The target is peptide methionine sulfoxide reductase MsrA: MKLKSVLTMTYLISLIFLFSNCSFTSKTEPKITNKQIINKQMSEKTDTAIFGAGCFWCVEAIFQRLKGVESIESGYTGGTVENPTYKQVCTGETGHAEVTKIIFNPDVISFNELLEVFWTTHDPTTLNQQGADIGTQYRSAVFYLNDEQKMQAEKSKSEIATQIWDGSIVTEITPLKKYYKAEDYHQNYFNQNSDQSYCRFVINPKLEKFRKKFRDKIKDE

The starting design is a 63-residue minibinder: QTFSKEEMIMIILRMISITFRMIPEAMGDEDDDGEDDEEREEMIEMLEEILRILEMMMKEVMQ

Here is the predicted structure of the unmutated complex.
């Protein structure tokens, strides 16, 4: 076992022990949900958006539910390491952000509407962090594909994000260079693993906020 | 001193995040010499047990 792994495991075990000395009580109830997917015909008009907003499982789960989003892919970009693996990106040392590549129909949902969802559904004020996820790979970023996207992202940052959030908006707005698709097991992760602790305690709260805010933009069940 | 409910939730979420990230790292060690398979599996089992404990703690805190 590597020294780094031993120190991390010791830290986690120590935190668990500290919690055993705390007093609290609780009661909980489970629930069951259903989902329905609308069959939509693909349009020849498509456009692409690439966002980093923390763990790409969260971003994928949110954006794949939007009307006009035709396909979605989790990946890596913004770093210098070529053909990165998830393990390498998780070091925080590759320069890559976890990103979601969004293929959308601009006649149904605009890039500006995607930006509104982006600003509302993640914290853009925490440098190299998103909630419980700490590292450069979890940074807030818009990787623009053209000058129109750059202009729209910059205007939206100054006018929309600043109205939603009290802190400084640290989101990186930068041109897309090389994009790398993440490993197959990352794709559609939330829908395949919704009972995992990370999905239940990190992703579900973000989805509930998203559903309340954007009910009219979400695909029918 | 007692932790607030919000402080406890954030600590547990950070522990879940750290533990969950370590599982793919352990599984990716197949590129090593392969002679550490038993040690790797023991580490994965320990990480999964930590996740089960963290889930129980989260359920208790959230009430």
């Amino acid at each position: 076992m590597k020294l780094k792994s031993v120190l991390t495991m010791t830290y986690l075990i120590s935190l668990i022990f500290l919690f055993s000395n705390c007093s609290f009580t609780s009661k909980t109830e489970p629930k069951i949900t259903n989902k329905q997917i609308i069959n939509k015909q693909m349009s020849e008009k498509t456009d692409t958006a690439i966002f980093g907003a923390g763990c790409f499982w969260c971003v994928e789960a949110i954006f794949q539910r939007l009307k006009g989003v035709e396909s979605i892919e989790s990946g890596y970009t913004g770093g210098t390491v070529e053909n990165p693996t998830y393990k390498q990106v998780c070091t925080g040392e590759t320069g890559h952000a976890e990103v979601t590549k969004i293929i959308f129909n601009p006649d149904v949902i605009s890039f500006n509407e995607l930006l509104e969802v982006f600003w509302t559904t993640h914290d853009p004020t925490t440098l190299n962090q998103q909630g419980a996820d700490i590292g450069t790979q979890y940074r807030s970023a818009v990787f623009y594909l053209n000058d129109e996207q750059k202009m729209q992202a910059e205007k939206s940052k100054s006018e929309i994000a600043t109205q939603i959030w009290d802190g400084s908006i640290v989101t990186e707005i930068t041109p897309l260079k090389k994009y790398y698709k993440a490993e197959d097991y990352h794709q559609n992760y939330f829908n395949q693993n919704s009972d995992q602790s990370y999905c239940r305690f990190v992703i579900n709260p973000k989805l509930e906020k998203f559903r309340k805010k954007f009910r009219d933009k979400i695909k029918d069940e | 001193q007692t932790f607030s409910k919000e402080e406890m939730i954030m600590i547990i979420l950070r522990m879940i995040s750290i533990t969950f990230r370590m599982i793919p790292e352990a599984m990716g060690d197949e590129d090593d010499d392969g002679e550490d398979d038993e040690e790797r599996e023991e580490m994965i089992e320990m990480l999964e047990e930590i996740l089960r404990i963290l889930e129980m703690m989260m359920k208790e805190v959230m009430q």

The site mixes aromatic target residues, including W57, Y86, Y198 and F201, with the charged K87, D133 and R200. The binder meets it with two helices, the first supplying most of the contacts. All structures and binding outcomes here come from computation, not measurement. Each trial edits the parent sequence, meaning the best design so far.

## Trial 1: E60Y and Q63Y

Binder E60, in helix 2, and Q63, at the chain's end, have no steady target contact. With E60Y and Q63Y, the binder is predicted to grip the target worse. No reliable pose emerges, so contacts cannot explain the loss or assign it to either tyrosine. Both edits are dropped.

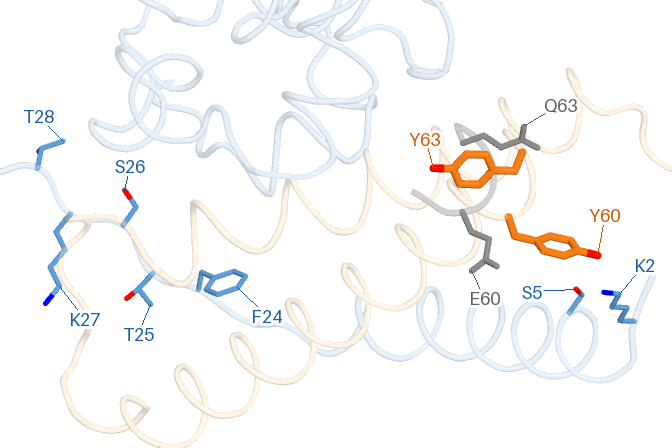
E60Y and Q63Y near target K2, F24 and K27, with old side chains gray, new ones orange and target residues blue. The close-ups each come from a single predicted structure, whose polar contacts are dashed; the text counts only contacts that most of the models share.

## Trial 2: E55V

Binder E55, in helix 2, lies against target S197 and F201 and forms a salt bridge with R200. For E55V, the computed result is much weaker binding. The variant cannot be placed with confidence. Valine is short, uncharged and less suited to a helix, so losing the salt bridge is one likely cause. E55 stays.

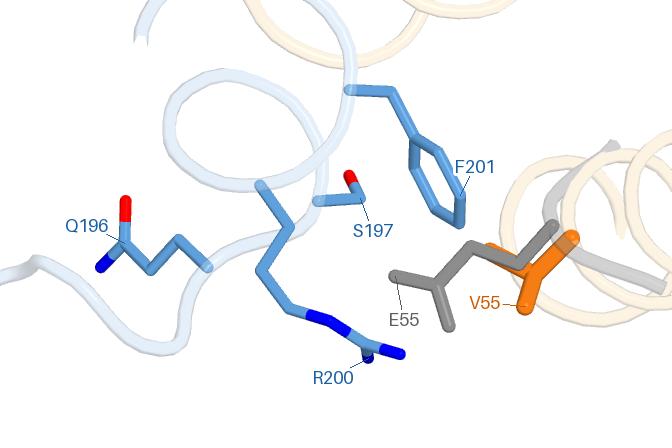
E55V beside target S197, R200 and F201.

## Trial 3: R21F

Binder R21, in helix 1, hydrogen-bonds to target Y86, Y138 and Y198 and pairs with the charge of D133. Against the parent sequence, the predicted outcome for R21F is a loss. The new pose is uncertain, but phenylalanine offers neither charge nor hydrogen-bond donors, which probably matters here. The edit is discarded.

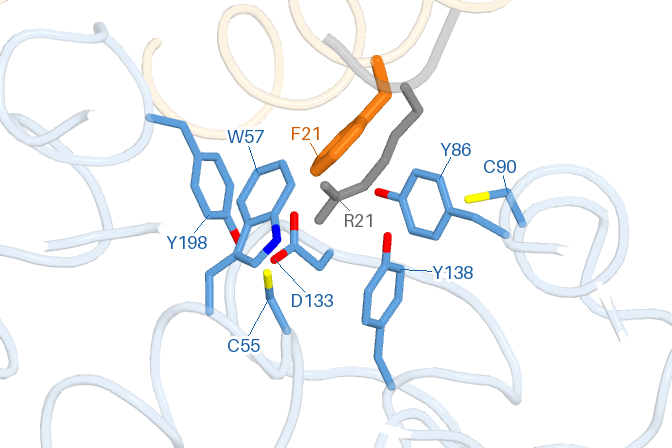
R21F among target Y86, D133, Y138 and Y198.

## Trial 4: M8E and L13F

In binder helix 1, M8 makes no lasting target contact, while L13 rests on target F201. Under M8E and L13F, modelled affinity falls sharply. There is no dependable pose. The larger ring may crowd F201, or the glutamate may disturb the binder's fold; the pair cannot separate these ideas. Neither edit is kept.

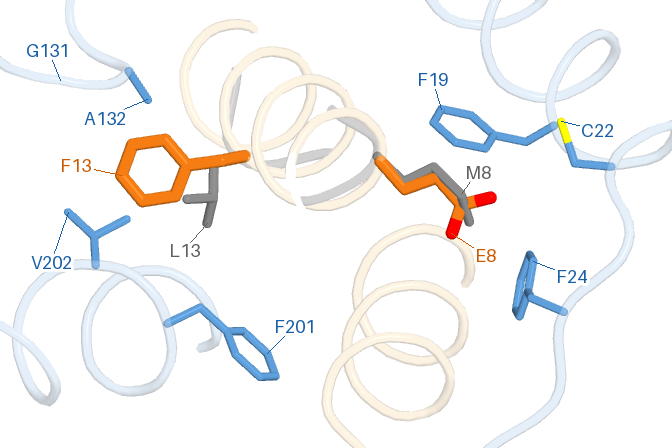
M8E and L13F, overlaid on the parent pose, with target F19, A132 and F201.

## Trial 5: R21E and V61P

Binder R21 holds target D133 and the nearby tyrosines, while V61, in helix 2, has no steady target partner. Carrying R21E and V61P, the design is expected to bind far more weakly than the parent sequence. Its placement is unresolved. Glutamate could repel D133 and proline could break the helix, so either may contribute. Both are dropped.

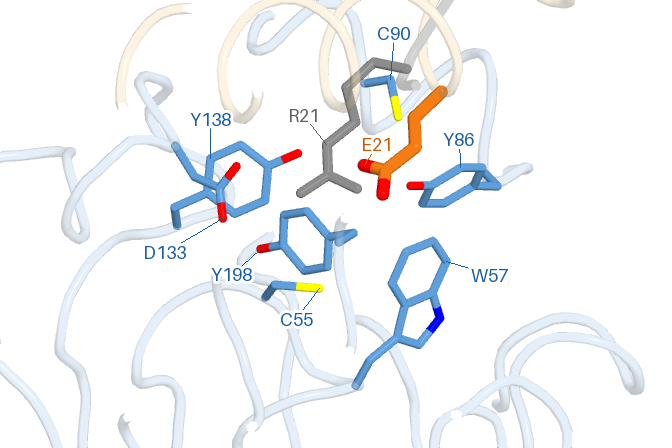
R21E, overlaid on the parent pose, with target Y86, D133 and Y138.

## Trial 6: D29E

Binder D29, in helix 1, forms a salt bridge with target K87. The binder carrying D29E outperforms the parent sequence in predicted binding. The pose shifts, and the longer E29 keeps the charge but has no stable target contact, so its contacts do not explain the gain. D29E joins the parent sequence.

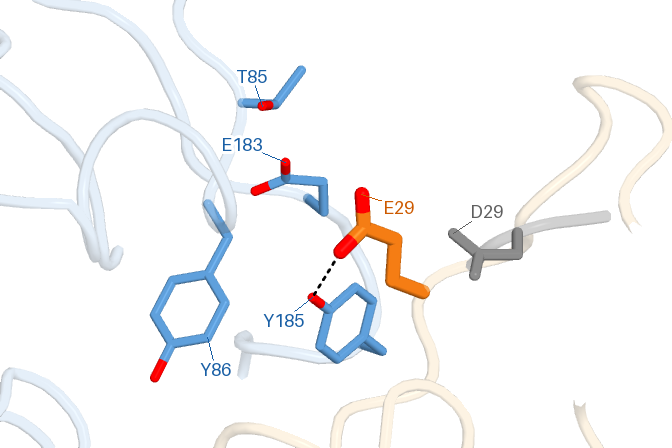
D29E, with the old binder overlaid on the new pose, near target Y86, E183 and Y185.

## Trial 7: S17A

Binder S17, in helix 1, hydrogen-bonds to target D133 and touches Y198. With S17A, the modelled binder grips the target better. A17 still touches Y198 but loses the hydrogen bond. Alanine's stronger preference for a helix may outweigh that loss. S17A is carried forward.

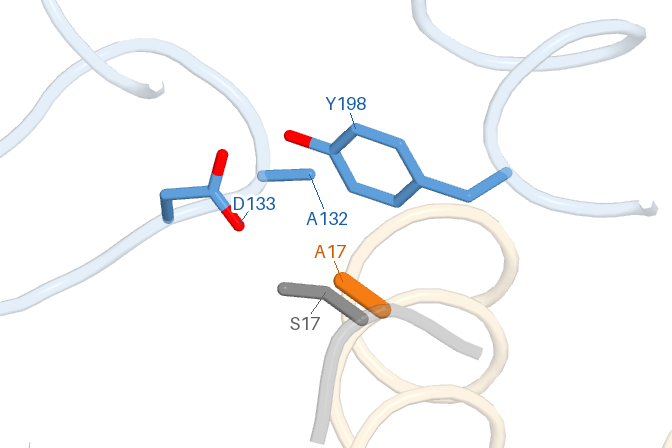
S17A beside target A132, D133 and Y198.

## Trial 8: F20E and R21Y

Binder F20 nestles against target W57, Y189, Q196 and Y198, next to binder R21 and its polar network. Computation gives much weaker binding for F20E with R21Y. No trustworthy pose results. Placing an acid among aromatic rings and removing the positive partner of target D133 are both plausible costs. The parent sequence stands.

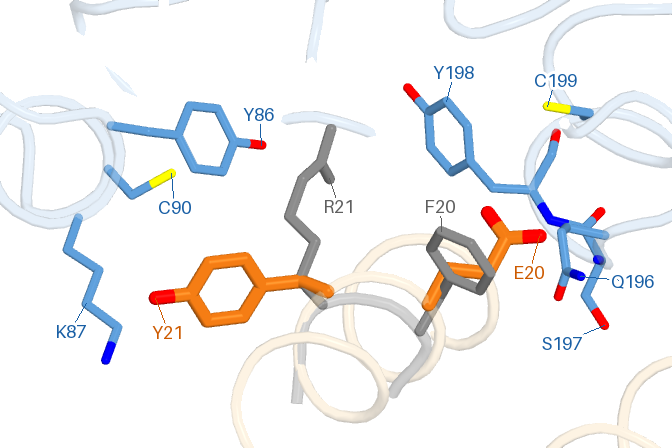
F20E and R21Y, overlaid on the parent pose, with target Y86, Q196 and Y198.

## Trial 9: F20H and R21K

The same binder residues change: F20, against target W57 and its neighbours, and R21, paired with target D133. For F20H with R21K, the predicted outcome is a wash.

In a shifted pose, H20 touches target Q196 and Y198 and hydrogen-bonds to S197 and the Y198 backbone. K21 retains the salt bridge to target D133 and the hydrogen bond to Y138, while other contacts come and go. Keeping a ring and a positive charge probably preserves the essentials. Neither edit is adopted.

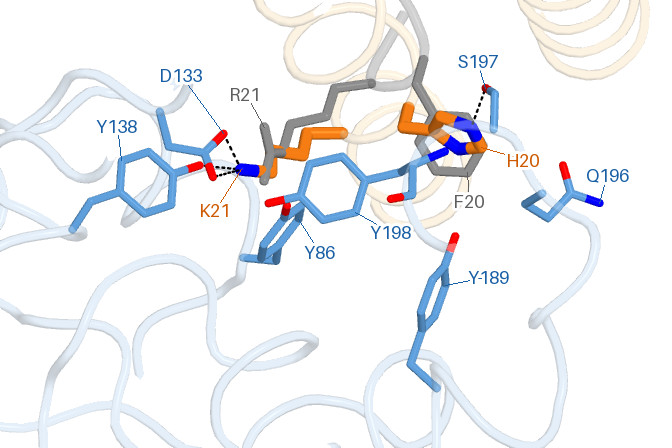
F20H and R21K among target D133, Y138, S197 and Y198.

## Trial 10: P24V and E25I

In binder helix 1, P24 has no steady target contact, and E25 makes a backbone hydrogen bond to target Y185. Under P24V and E25I, predicted affinity rises.

The pose moves: V24 sits against target W57, Y86 and Y185, and I25 against target Y86, K87 and C90. Binder A26 and M27 lose contacts. The branched, nonpolar side chains seem to suit this aromatic patch, though neither can be credited alone. Both enter the parent sequence.

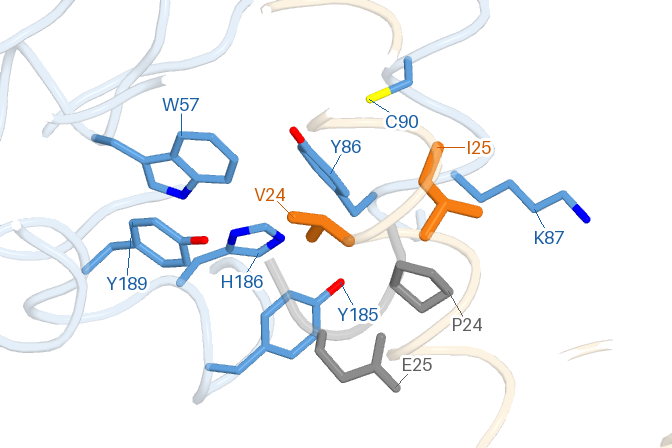
P24V and E25I, with the old binder overlaid on the new pose, near target W57, Y86, K87 and Y185.

## Trial 11: E7Q

Binder E7, early in helix 1, makes no consistent target contact. Carrying E7Q, the design is expected to bind about as well as the parent sequence. Q7 also finds no partner, suggesting that this charge matters little. E7 remains.

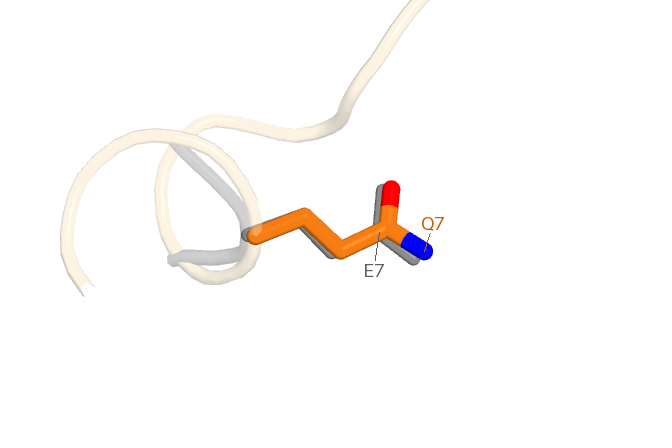
E7Q, with no target residue near enough to draw.

## Trial 12: M43E

Binder M43, in helix 2, has no regular target partner. The binder carrying M43E roughly matches the parent sequence in computed binding. The pose shifts, E43 hydrogen-bonds to target S5 and touches target M9, and binder M62 reaches target F201. These additions apparently bring no net benefit, and the edit is left out.

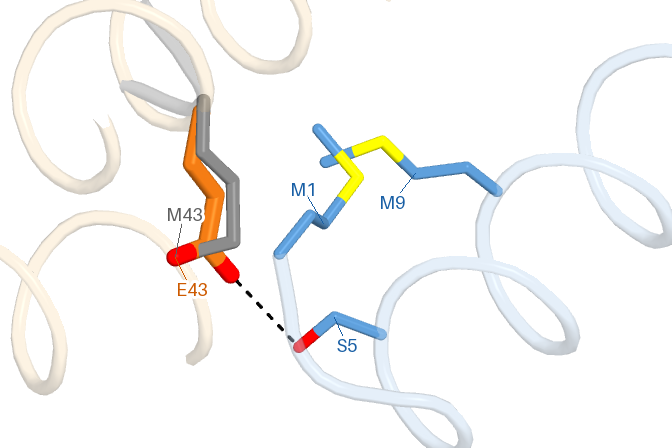
M43E, with the old binder overlaid on the new pose, near target M1, S5 and M9.

## Trial 13: L51E

Binder L51, in helix 2, leans on target S197. With L51E, the predicted grip is far worse. E51 keeps that contact and adds a hydrogen bond to S197, and binder I16 gains contact with target Y198, so the contacts do not explain the loss. Partly burying a charge where leucine sat may be costly. L51 stays.

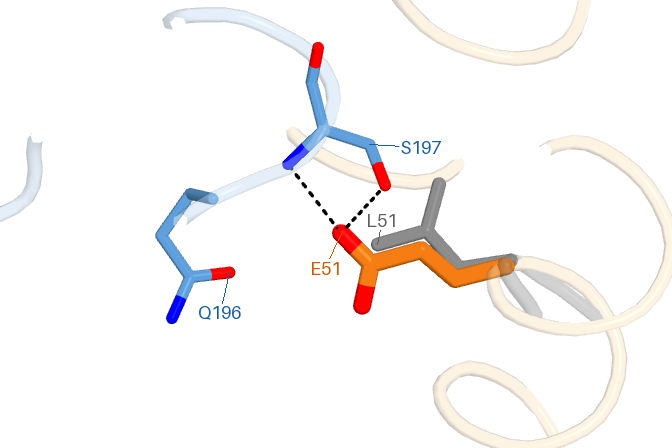
L51E, with the old binder overlaid on the new pose, beside target Q196 and S197.

## Trial 14: R21M

Binder R21 still links target D133, Y86, Y138 and Y198. For R21M, computed binding is much weaker. In an altered pose, M21 touches target C22, Y86 and C90 without polar bonds. Binder M22 and M62 gain contacts, while L51 leaves target S197. As the earlier variants suggest, this position probably needs a positive charge. The edit is rejected.

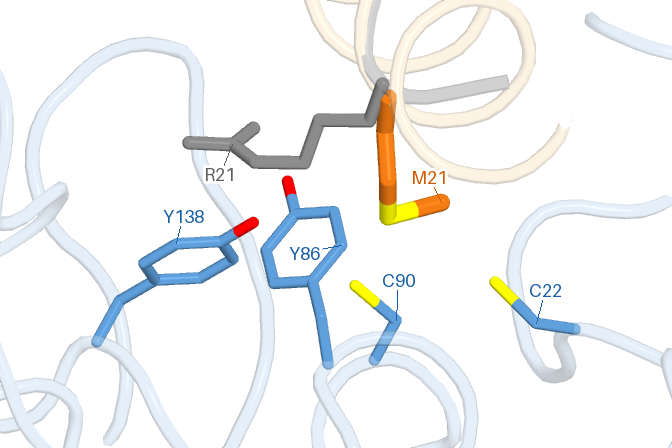
R21M, with the old binder overlaid on the new pose, among target C22, Y86, C90 and Y138.

## Trial 15: K59I

Binder K59, in helix 2, lies near the like-charged target R200 in the starting design but now has no steady contact. Against the parent sequence, K59I is a predicted draw. I59 only grazes target F201, and binder M62 settles against that ring, apparently adding too little to matter. The edit is not retained.

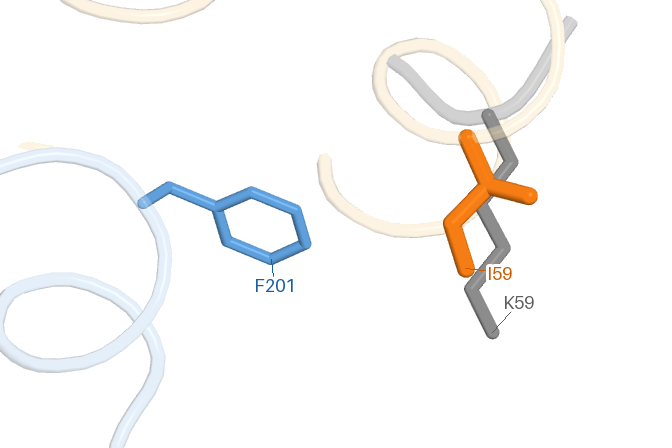
K59I near target F201.

## The resulting design

The best design comes from trial 10, carries S17A, P24V, E25I and D29E, and is predicted to bind far better than the start: QTFSKEEMIMIILRMIAITFRMIVIAMGEEDDDGEDDEEREEMIEMLEEILRILEMMMKEVMQ

Its interface is modelled with confidence, and here binder E29 does form a salt bridge with target K87.

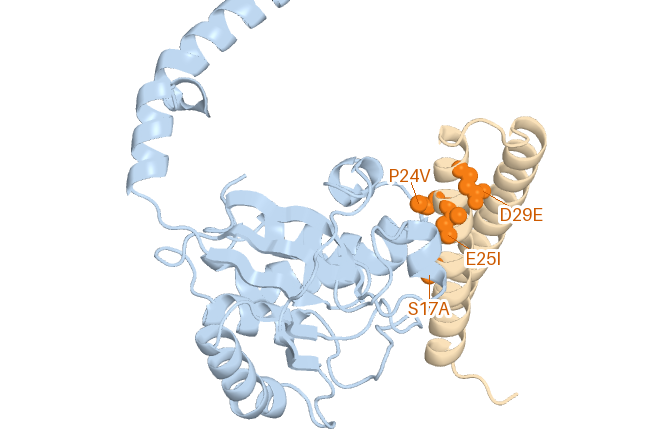
The final complex, with the target pale blue, the binder pale orange and side chains changed from the start as orange spheres.

## What this target wants

The predictions favor a long, positive side chain at binder position 21, facing target D133 and its surrounding tyrosines, beside a ring at 20. Arginine with phenylalanine serves, and lysine with histidine does about as well. They also favor alanine at 17, branched nonpolar residues together at 24 and 25 around target Y86, and glutamate at 29.

On helix 2, they favor leucine at 51 against target S197 and glutamate at 55 opposite target R200, while binder L13, I16 and M58 cover target F201. The clearest changes to avoid are removing the positive charge at 21, putting an acid at 51 and replacing the acid at 55 with valine.